Researcher: The target is 2-dehydro-3-deoxy-phosphogluconate aldolase from Mobiluncus mulieris.

Target sequence: MKLESALPLLRQNPIVPVVVLNRVKDAVPTALALLEGGITSAEVTFRTPVAGACIEEIATKVPDITVGAGTVVNKKQAREAINAGAKFLVSPGCCRKVAKVANSLQVPLLPGVASPTDIMHVLDWGVDVVKFFPAVALGGLPLVKAYLGPFPQLKVMPTGGISLDNMGDWLRHPNVPAVGGSWMCALKLIESGSFSEIVRLSREATEKVKGFRS

Starting minibinder: GRRERREREERRERRRLKRRLMRVLIRLMDENDDDDEIDELANAILLVVTAFLENGRLPTRSEIEKAVEKKFGDSLSSKQKEFLEKFLDAFFN

The predicted pose of the binder on its target:
């Protein structure tokens, strides 16, 4: 098994919003707001029963967003996400059955890792970039630097506790092509219809990234 | 202009066809859960059809059959041949 790399996606998308949607009607406005702010990817989580429908709406109506699925914890969700049009999958941990689905259908997977054992498993699948989750709670960048000793080629997308204030510490590291976060698309902004605030927060983040990557 | 509109319509059609390809493959793979032989064939079909779509046209049944068989050295199993036939019937209907 050798999974398609998510690294090209993450190099083009250094901020990957983690989007929770309770209502299908909010999918397109949220994606459009992220896009207007300069963010071109979104990870729509399977934490709600409407995730597949939301992914399908975004994939169909906002093709300039590379929509993926988050919180993919089993093969049924992986198949549902891909069927809905997800271009990548993200898991909070590493599940071989999810990886097999992703491999068979040529969809990149970002498996979650929290230990050297997790890393050893996903490297055996041919994965080169992983979700480091929950990033801050596990010990942050110092823990990632320790992993780079035995795994010097590993790339990570930290998720969990990432904010505008700390994302630069992560993104300046050459083994961190992207970060995952939700501050620009918090559920209460979405449900209150505060899409102009989502645009503002998204633009603020993308402008700050330009300062790190120049 | 007319060229830009035609190009956008062609990109949209390729996306629709890719979505159909994925839906058919997923449905048929669900019928053959946890079968590595079928997963390998499904991946081969995906790669073959995607290559034709990226070149701007839909392959024929015969073109898919020939390209998939070539990847397997003309040694598809009976189960793989059945899956391929079911795929072709579903995708082109």
């Amino acid at each position: 098994m050798k999974l398609e790399s998510a690294l090209p996606l993450l190099r083009q998308n250094p901020i990957v919003p983690v989007v929770v949607l309770n209502r299908v009607k909010d999918a397109v406005p949220t994606a459009l707001a992220l896009l207007e702010g300069g963010i071109t990817s979104a990870e729509v989580t399977f934490r709600t029963p409407v995730a597949g429908a939301c992914i399908e709406e975004i994939a169909t109506k906002v093709p300039d967003i590379t929509v993926g699925a988050g919180t993919v914890v089993n093969k049924k969700q992986a198949r549902e996400a891909i069927n809905a049009g997800a271009k990548f999958l993200v898991s909070p941990g590493c599940c071989r059955k999810v990886a097999k689905v992703a491999n068979s259908l040529q969809v990149p997977l970002l498996p979650g890792v929290a230990s050297p054992t997790d890393i050893m498993h996903v490297l055996d699948w041919g994965v080169d970039v992983v979700k480091f989750f929950p990033a801050v709670a596990l010990g942050g960048l110092p823990l990632v630097k320790a992993y780079l000793g035995p795994f010097p080629q590993l790339k990570v997308m930290p998720t969990g506790g990432i904010s505008l204030d700390n994302m630069g510490d992560w993104l300046r590291h050459p083994n961190v092509p992207a970060v995952g976060g939700s501050w620009m698309c918090a559920l209460k902004l979405i449900e209150s219809g505060s899409f102009s605030e989502i645009v503002r927060l998204s633009r603020e983040a993308t402008e700050k990234v330009k300062g790190f990557r120049s | 202009g007319r060229r830009e509109r035609r190009e956008r319509e062609e990109r949209r059609e390729r996306r629709r066809l890719k979505r159909r390809l994925m839906r058919v493959l997923i449905r048929l793979m669900d019928e053959n859960d946890d079968d590595d032989e079928i997963d390998e064939l499904a991946n081969a079909i995906l790669l073959v059809v995607t290559a034709f779509l990226e070149n701007g046209r839909l392959p024929t049944r015969s073109e898919i059959e020939k390209a998939v068989e070539k990847k397997f050295g003309d040694s598809l199993s009976s189960k793989q041949k059945e899956f391929l036939e079911k795929f072709l019937d579903a995708f082109f209907n």

Modeller: All the structures and binding outcomes here are predicted rather than measured.

Researcher: What does I26->F do to the binder?

Modeller: Predicted affinity is much lower. I26, on binder helix 1, nestles against the target's R79, I82, N83 and L105. With phenylalanine there, the binder cannot be placed reliably. A snug site that suits a branched aliphatic side chain probably lacks room for a ring.

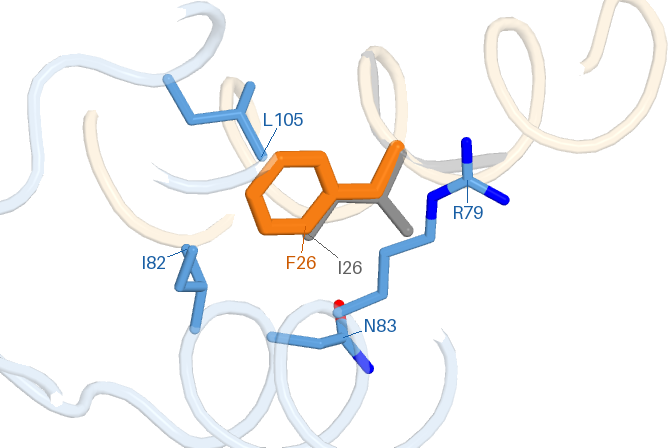
I26->F, overlaid on the earlier pose, with the old side chain gray, the new one orange and target R79, I82, N83 and L105 blue. Throughout, dashed lines are the polar contacts of just the one model drawn; the description keeps to bonds found in a majority of the models.

Researcher: And L25->F, next door?

Modeller: It has lower predicted affinity than the starting design, which remains our reference for comparison. L25 has no consistent target contact, and the mutant's placement is uncertain, so the contacts don't explain the loss.

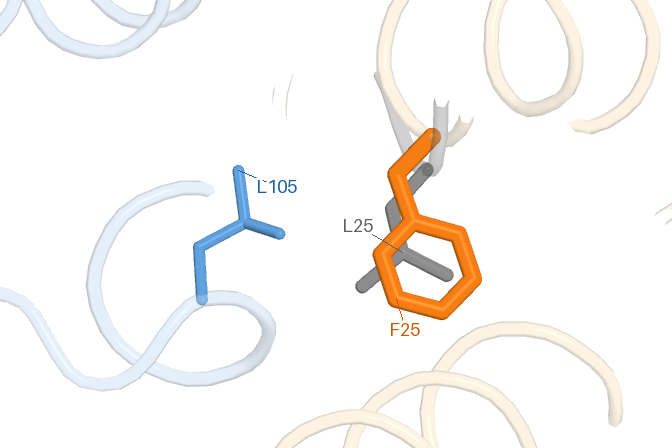
L25->F, overlaid on the earlier pose, with target L105.

Researcher: What about M22->R, also on helix 1?

Modeller: Predicted affinity is higher, and this mutant becomes the reference. Methionine rests only on target L105. Arginine lies against target I82 and V107 and hydrogen-bonds to the backbone of L105 and Q106. It probably suits the site because its long stem covers nonpolar surface while its tip donates hydrogen bonds to carbonyls. Binder R23 also gains a bond to the backbone of target N83, and binder L25 now meets target L105.

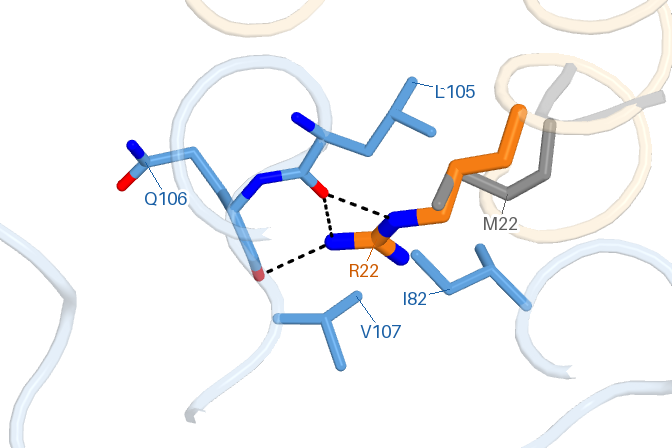
M22->R with target I82, L105, Q106 and V107.

Researcher: On helix 2, how does N43->I fare?

Modeller: It gives much lower predicted affinity. Binder N43 sits against target S104 and hydrogen-bonds to the backbone of N103 and S104. The mutant has no dependable bound arrangement, plausibly because isoleucine's side chain cannot form those bonds.

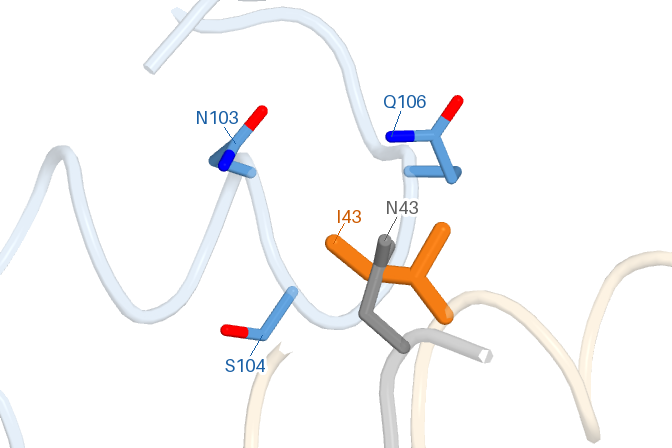
N43->I with target N103, S104 and Q106.

Researcher: What happens with R19->L + L25->P + D33->N?

Modeller: Predicted affinity falls far below the reference, and no clear binding position emerges. Before the changes, binder R19 on helix 1 bonds to the backbone of target A84, L25 touches target L105, and D33 in the following loop forms salt bridges with target K75 and R79. Proline may break the helix, and asparagine removes a charge, but their effects cannot be separated here.

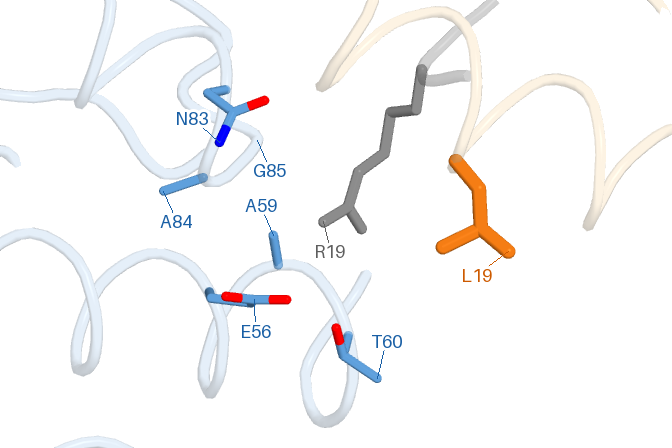
R19->L, overlaid on the earlier pose, with target E56, A59, T60, N83, A84 and G85.

Researcher: And R12->A?

Modeller: Predicted affinity is essentially unchanged, so the reference keeps R12. Neither side chain at this helix 1 position makes a lasting contact with the target.

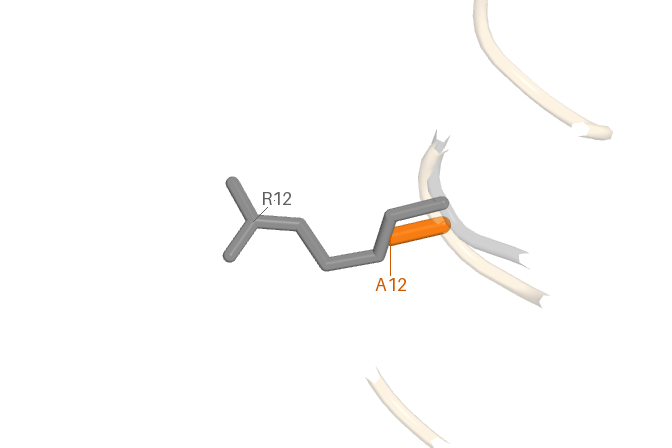
R12->A, with no target residue near enough to draw.

Researcher: How about R23->L + A42->V + L46->Q?

Modeller: That combination is far lower in predicted affinity. Binder R23 forms a salt bridge with target E56, and both touches target N83 and bonds to its backbone. On helix 2, A42 only grazes target S104, while L46 leans on target L105 and Q106. The mutant cannot be positioned with confidence. Losing the charge pair or making a nonpolar contact polar could each hurt, though no change is isolated.

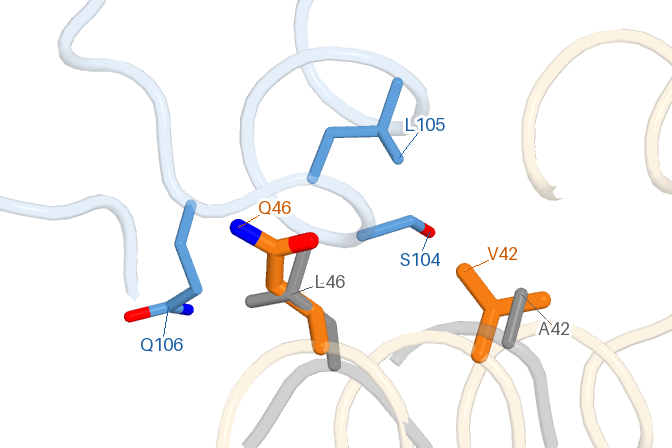
L46->Q and A42->V with target S104, L105 and Q106.

Researcher: What does R19->K + R22->L + D33->P give?

Modeller: Lower predicted affinity. Binder K19 loses the bond to target A84. L22 merely brushes target L105, without arginine's packing and backbone bonds. P33 trades the salt bridges for a glancing contact with target K75. The contacts that binder R23 and L25 gained with M22->R disappear too. Any of these losses may contribute.

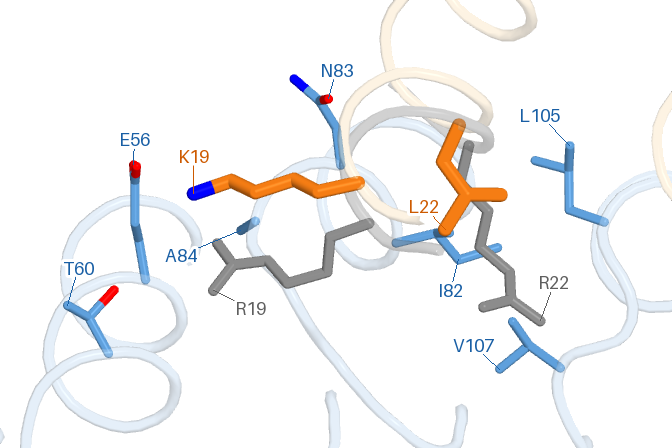
R22->L and R19->K with target E56, T60, I82, N83, A84, L105 and V107.

Researcher: And R22->A alone?

Modeller: This lowers predicted affinity. Alanine keeps none of arginine's contacts with target I82 and L105 through V107, and the added contacts of binder R23 and L25 vanish again. A new salt bridge from binder D39 to target R79 apparently cannot compensate. Compared with methionine, leucine and alanine, R22 seems both to anchor itself and to seat its neighbours.

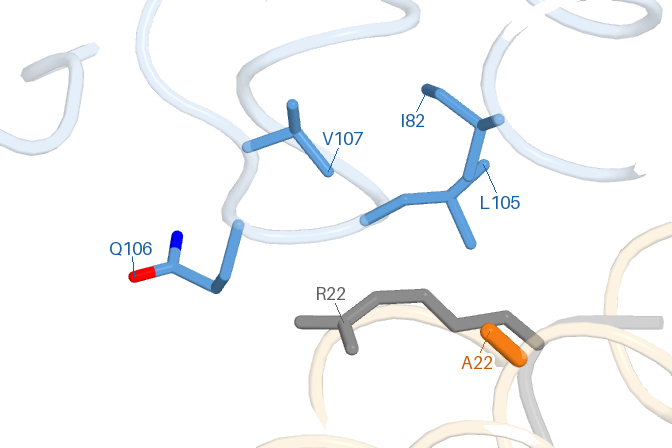
R22->A with target I82, L105, Q106 and V107.

Researcher: What about R19->L by itself?

Modeller: Predicted affinity comes out higher, so L19 joins R22 in the reference. The hydrogen bond to target A84 gives way to packing against target G85. Glycine leaves its backbone accessible, and covering it with leucine may be worth more than a polar bond that competes with water. This suggests that the earlier triple mutant containing R19->L suffers from one or both of its other changes.

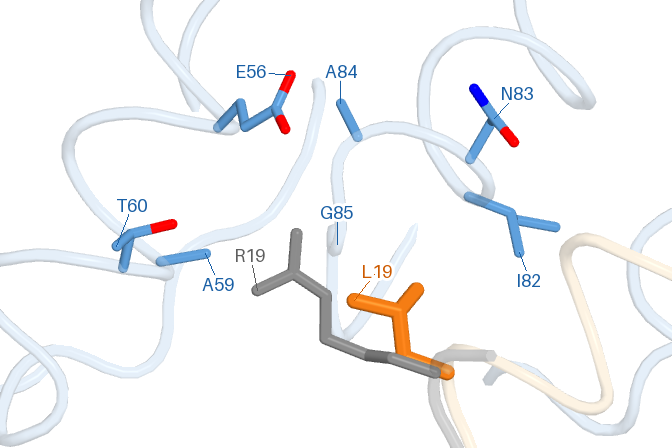
R19->L with target E56, A59, T60, I82, N83, A84 and G85.

Researcher: How does N43->I behave on this reference?

Modeller: The mutant's predicted affinity is lower. This time its contacts can be read: isoleucine still rests on target S104, but the hydrogen bonds to the backbone of N103 and S104 are gone. Both results suggest that packing alone cannot replace the amide, and N43 stays.

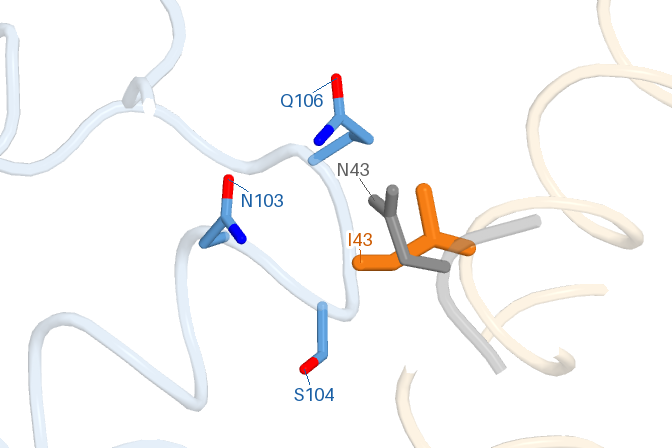
N43->I with target N103, S104 and Q106.

Researcher: And L19->R + D36->E + G56->K?

Modeller: Together they lower predicted affinity. Binder R19 only skims target A59, T60, A84 and G85, in place of leucine's firmer contact with G85. On helix 2, E36 loses aspartate's salt bridge to target K100 despite keeping the charge. Loop position 56 of the binder has no stable contact either way. Undoing R19->L probably contributes, and the lost bridge may too.

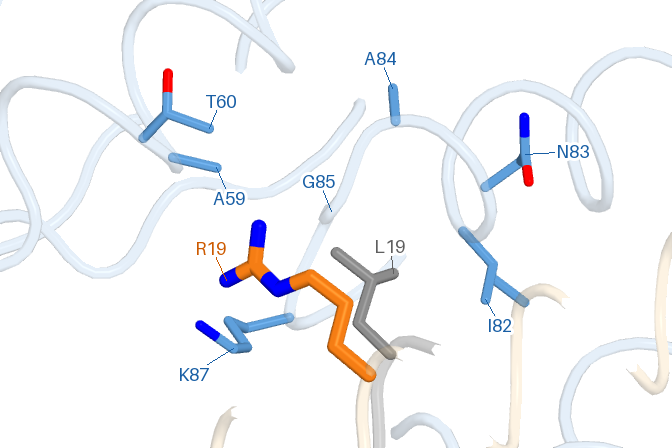
L19->R with target A59, T60, I82, N83, A84, G85 and K87.

Researcher: What comes of D30->E + L46->V + E69->R?

Modeller: Predicted affinity is higher, and all three changes enter the reference. On helix 1, E30 lies against target R79 instead of forming aspartate's salt bridge. The smaller V46 retains leucine's contacts with target L105 and Q106. Position 69, on helix 3, has no regular target contact before or after. Binder N43 now bonds to the backbone of target S104 through its own backbone rather than its side chain. Helix 2 may be settling differently, but no single change can take the credit.

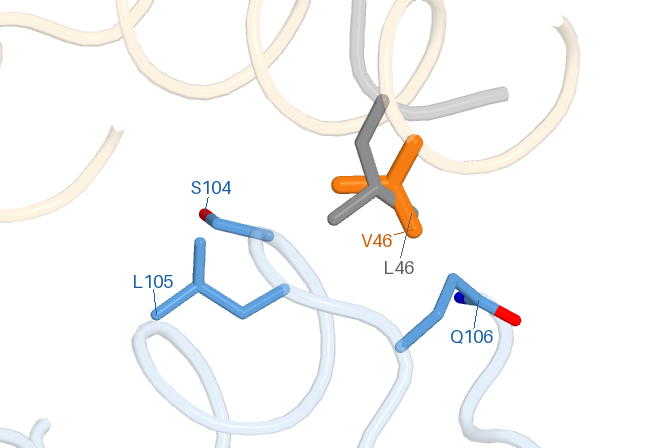
L46->V with target S104, L105 and Q106.

Researcher: What about V46->P?

Modeller: Predicted affinity drops sharply. Valine sits against target L105 and Q106, whereas the proline mutant has no trustworthy placement. Proline lacks the backbone NH that a helix needs, so it probably distorts the stretch that also carries binder N43.

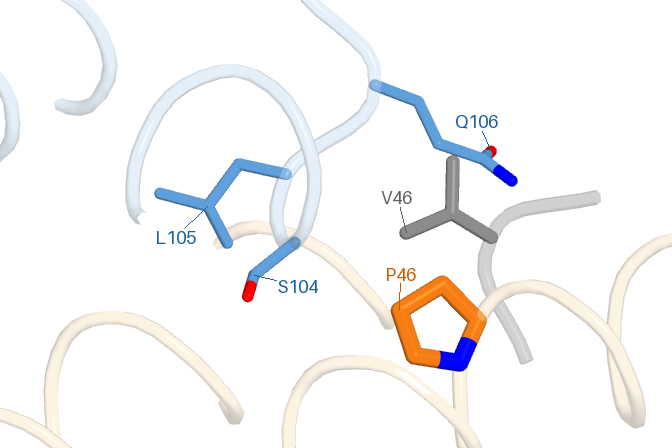
V46->P with target S104, L105 and Q106.

Researcher: And L47->K beside it?

Modeller: It leaves predicted affinity about level, and the reference keeps L47. Both residues lean on target Q106, so lysine's hydrocarbon stem can presumably stand in for leucine.

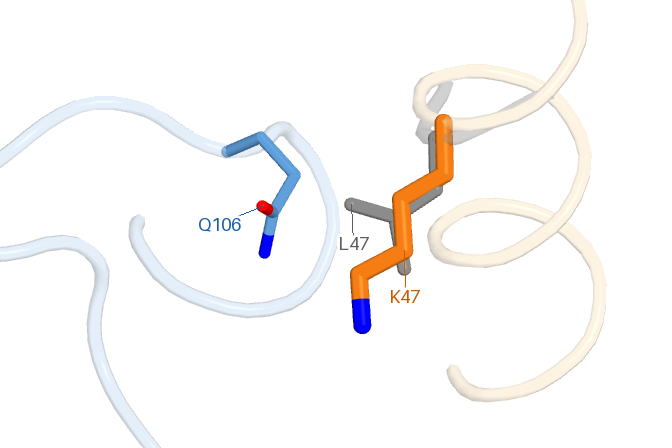
L47->K with target Q106.

Researcher: Back on helix 1, what does M29->L do?

Modeller: There is no appreciable shift in predicted affinity, and M29 stays. In this reference methionine only grazes target S104 and L105. Leucine touches them and target R79 just as lightly, which fits a neutral swap between nonpolar residues.

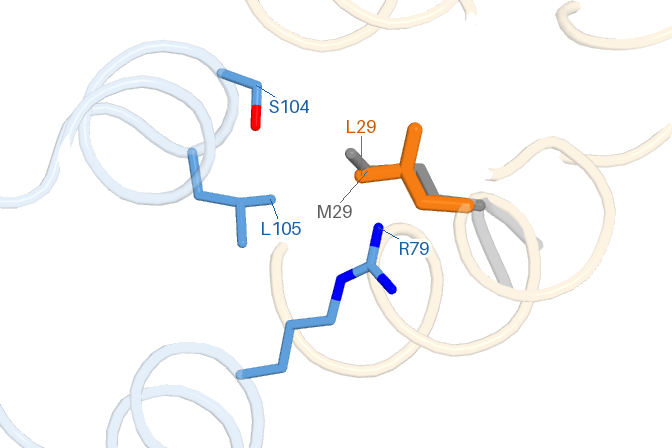
M29->L with target R79, S104 and L105.

Researcher: Which design is best overall?

Modeller: The one carrying R19->L + M22->R + D30->E + L46->V + E69->R. Its predicted affinity is much higher than the starting design's, and its interface is modelled with confidence.

Final sequence: GRRERREREERRERRRLKLRLRRVLIRLMEENDDDDEIDELANAIVLVVTAFLENGRLPTRSEIEKAVRKKFGDSLSSKQKEFLEKFLDAFFN

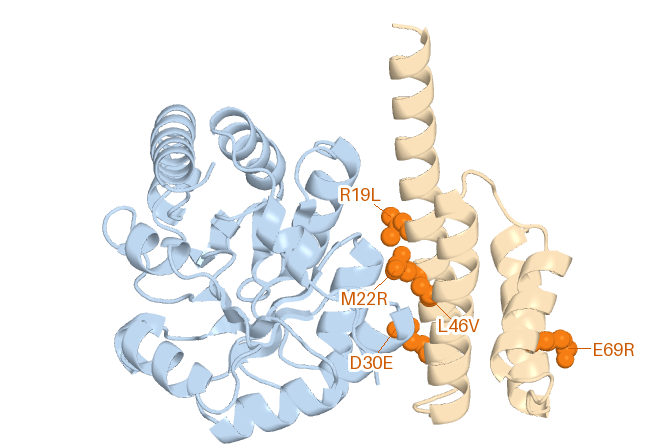
The final complex, with the target pale blue, the binder pale orange and side chains that differ from the start as orange spheres.

Researcher: So what does this target want from a binder?

Modeller: The predictions favor two helices that cover the surface around target I82 and L105 and hydrogen-bond to nearby exposed backbone. The clearest preferences in the binder are arginine at 22, reaching the backbone of target L105 and Q106; asparagine at 43, bonding to target N103 and S104; leucine at 19, over target G85; and isoleucine at 26, against target I82 and L105.

Aliphatic L25 and V46 add packing on target L105. Around them, binder R23, D34 and D36 pair with target E56, K75 and K100, respectively, and E30 rests on target R79, although no mutant isolates these charged residues. Binder positions 12, 29 and 47 tolerate the changes tried.

The predictions argue against phenylalanine at 25 or 26, against replacing R22 or N43 with side chains that cannot hydrogen-bond, and against proline within the contacting helices.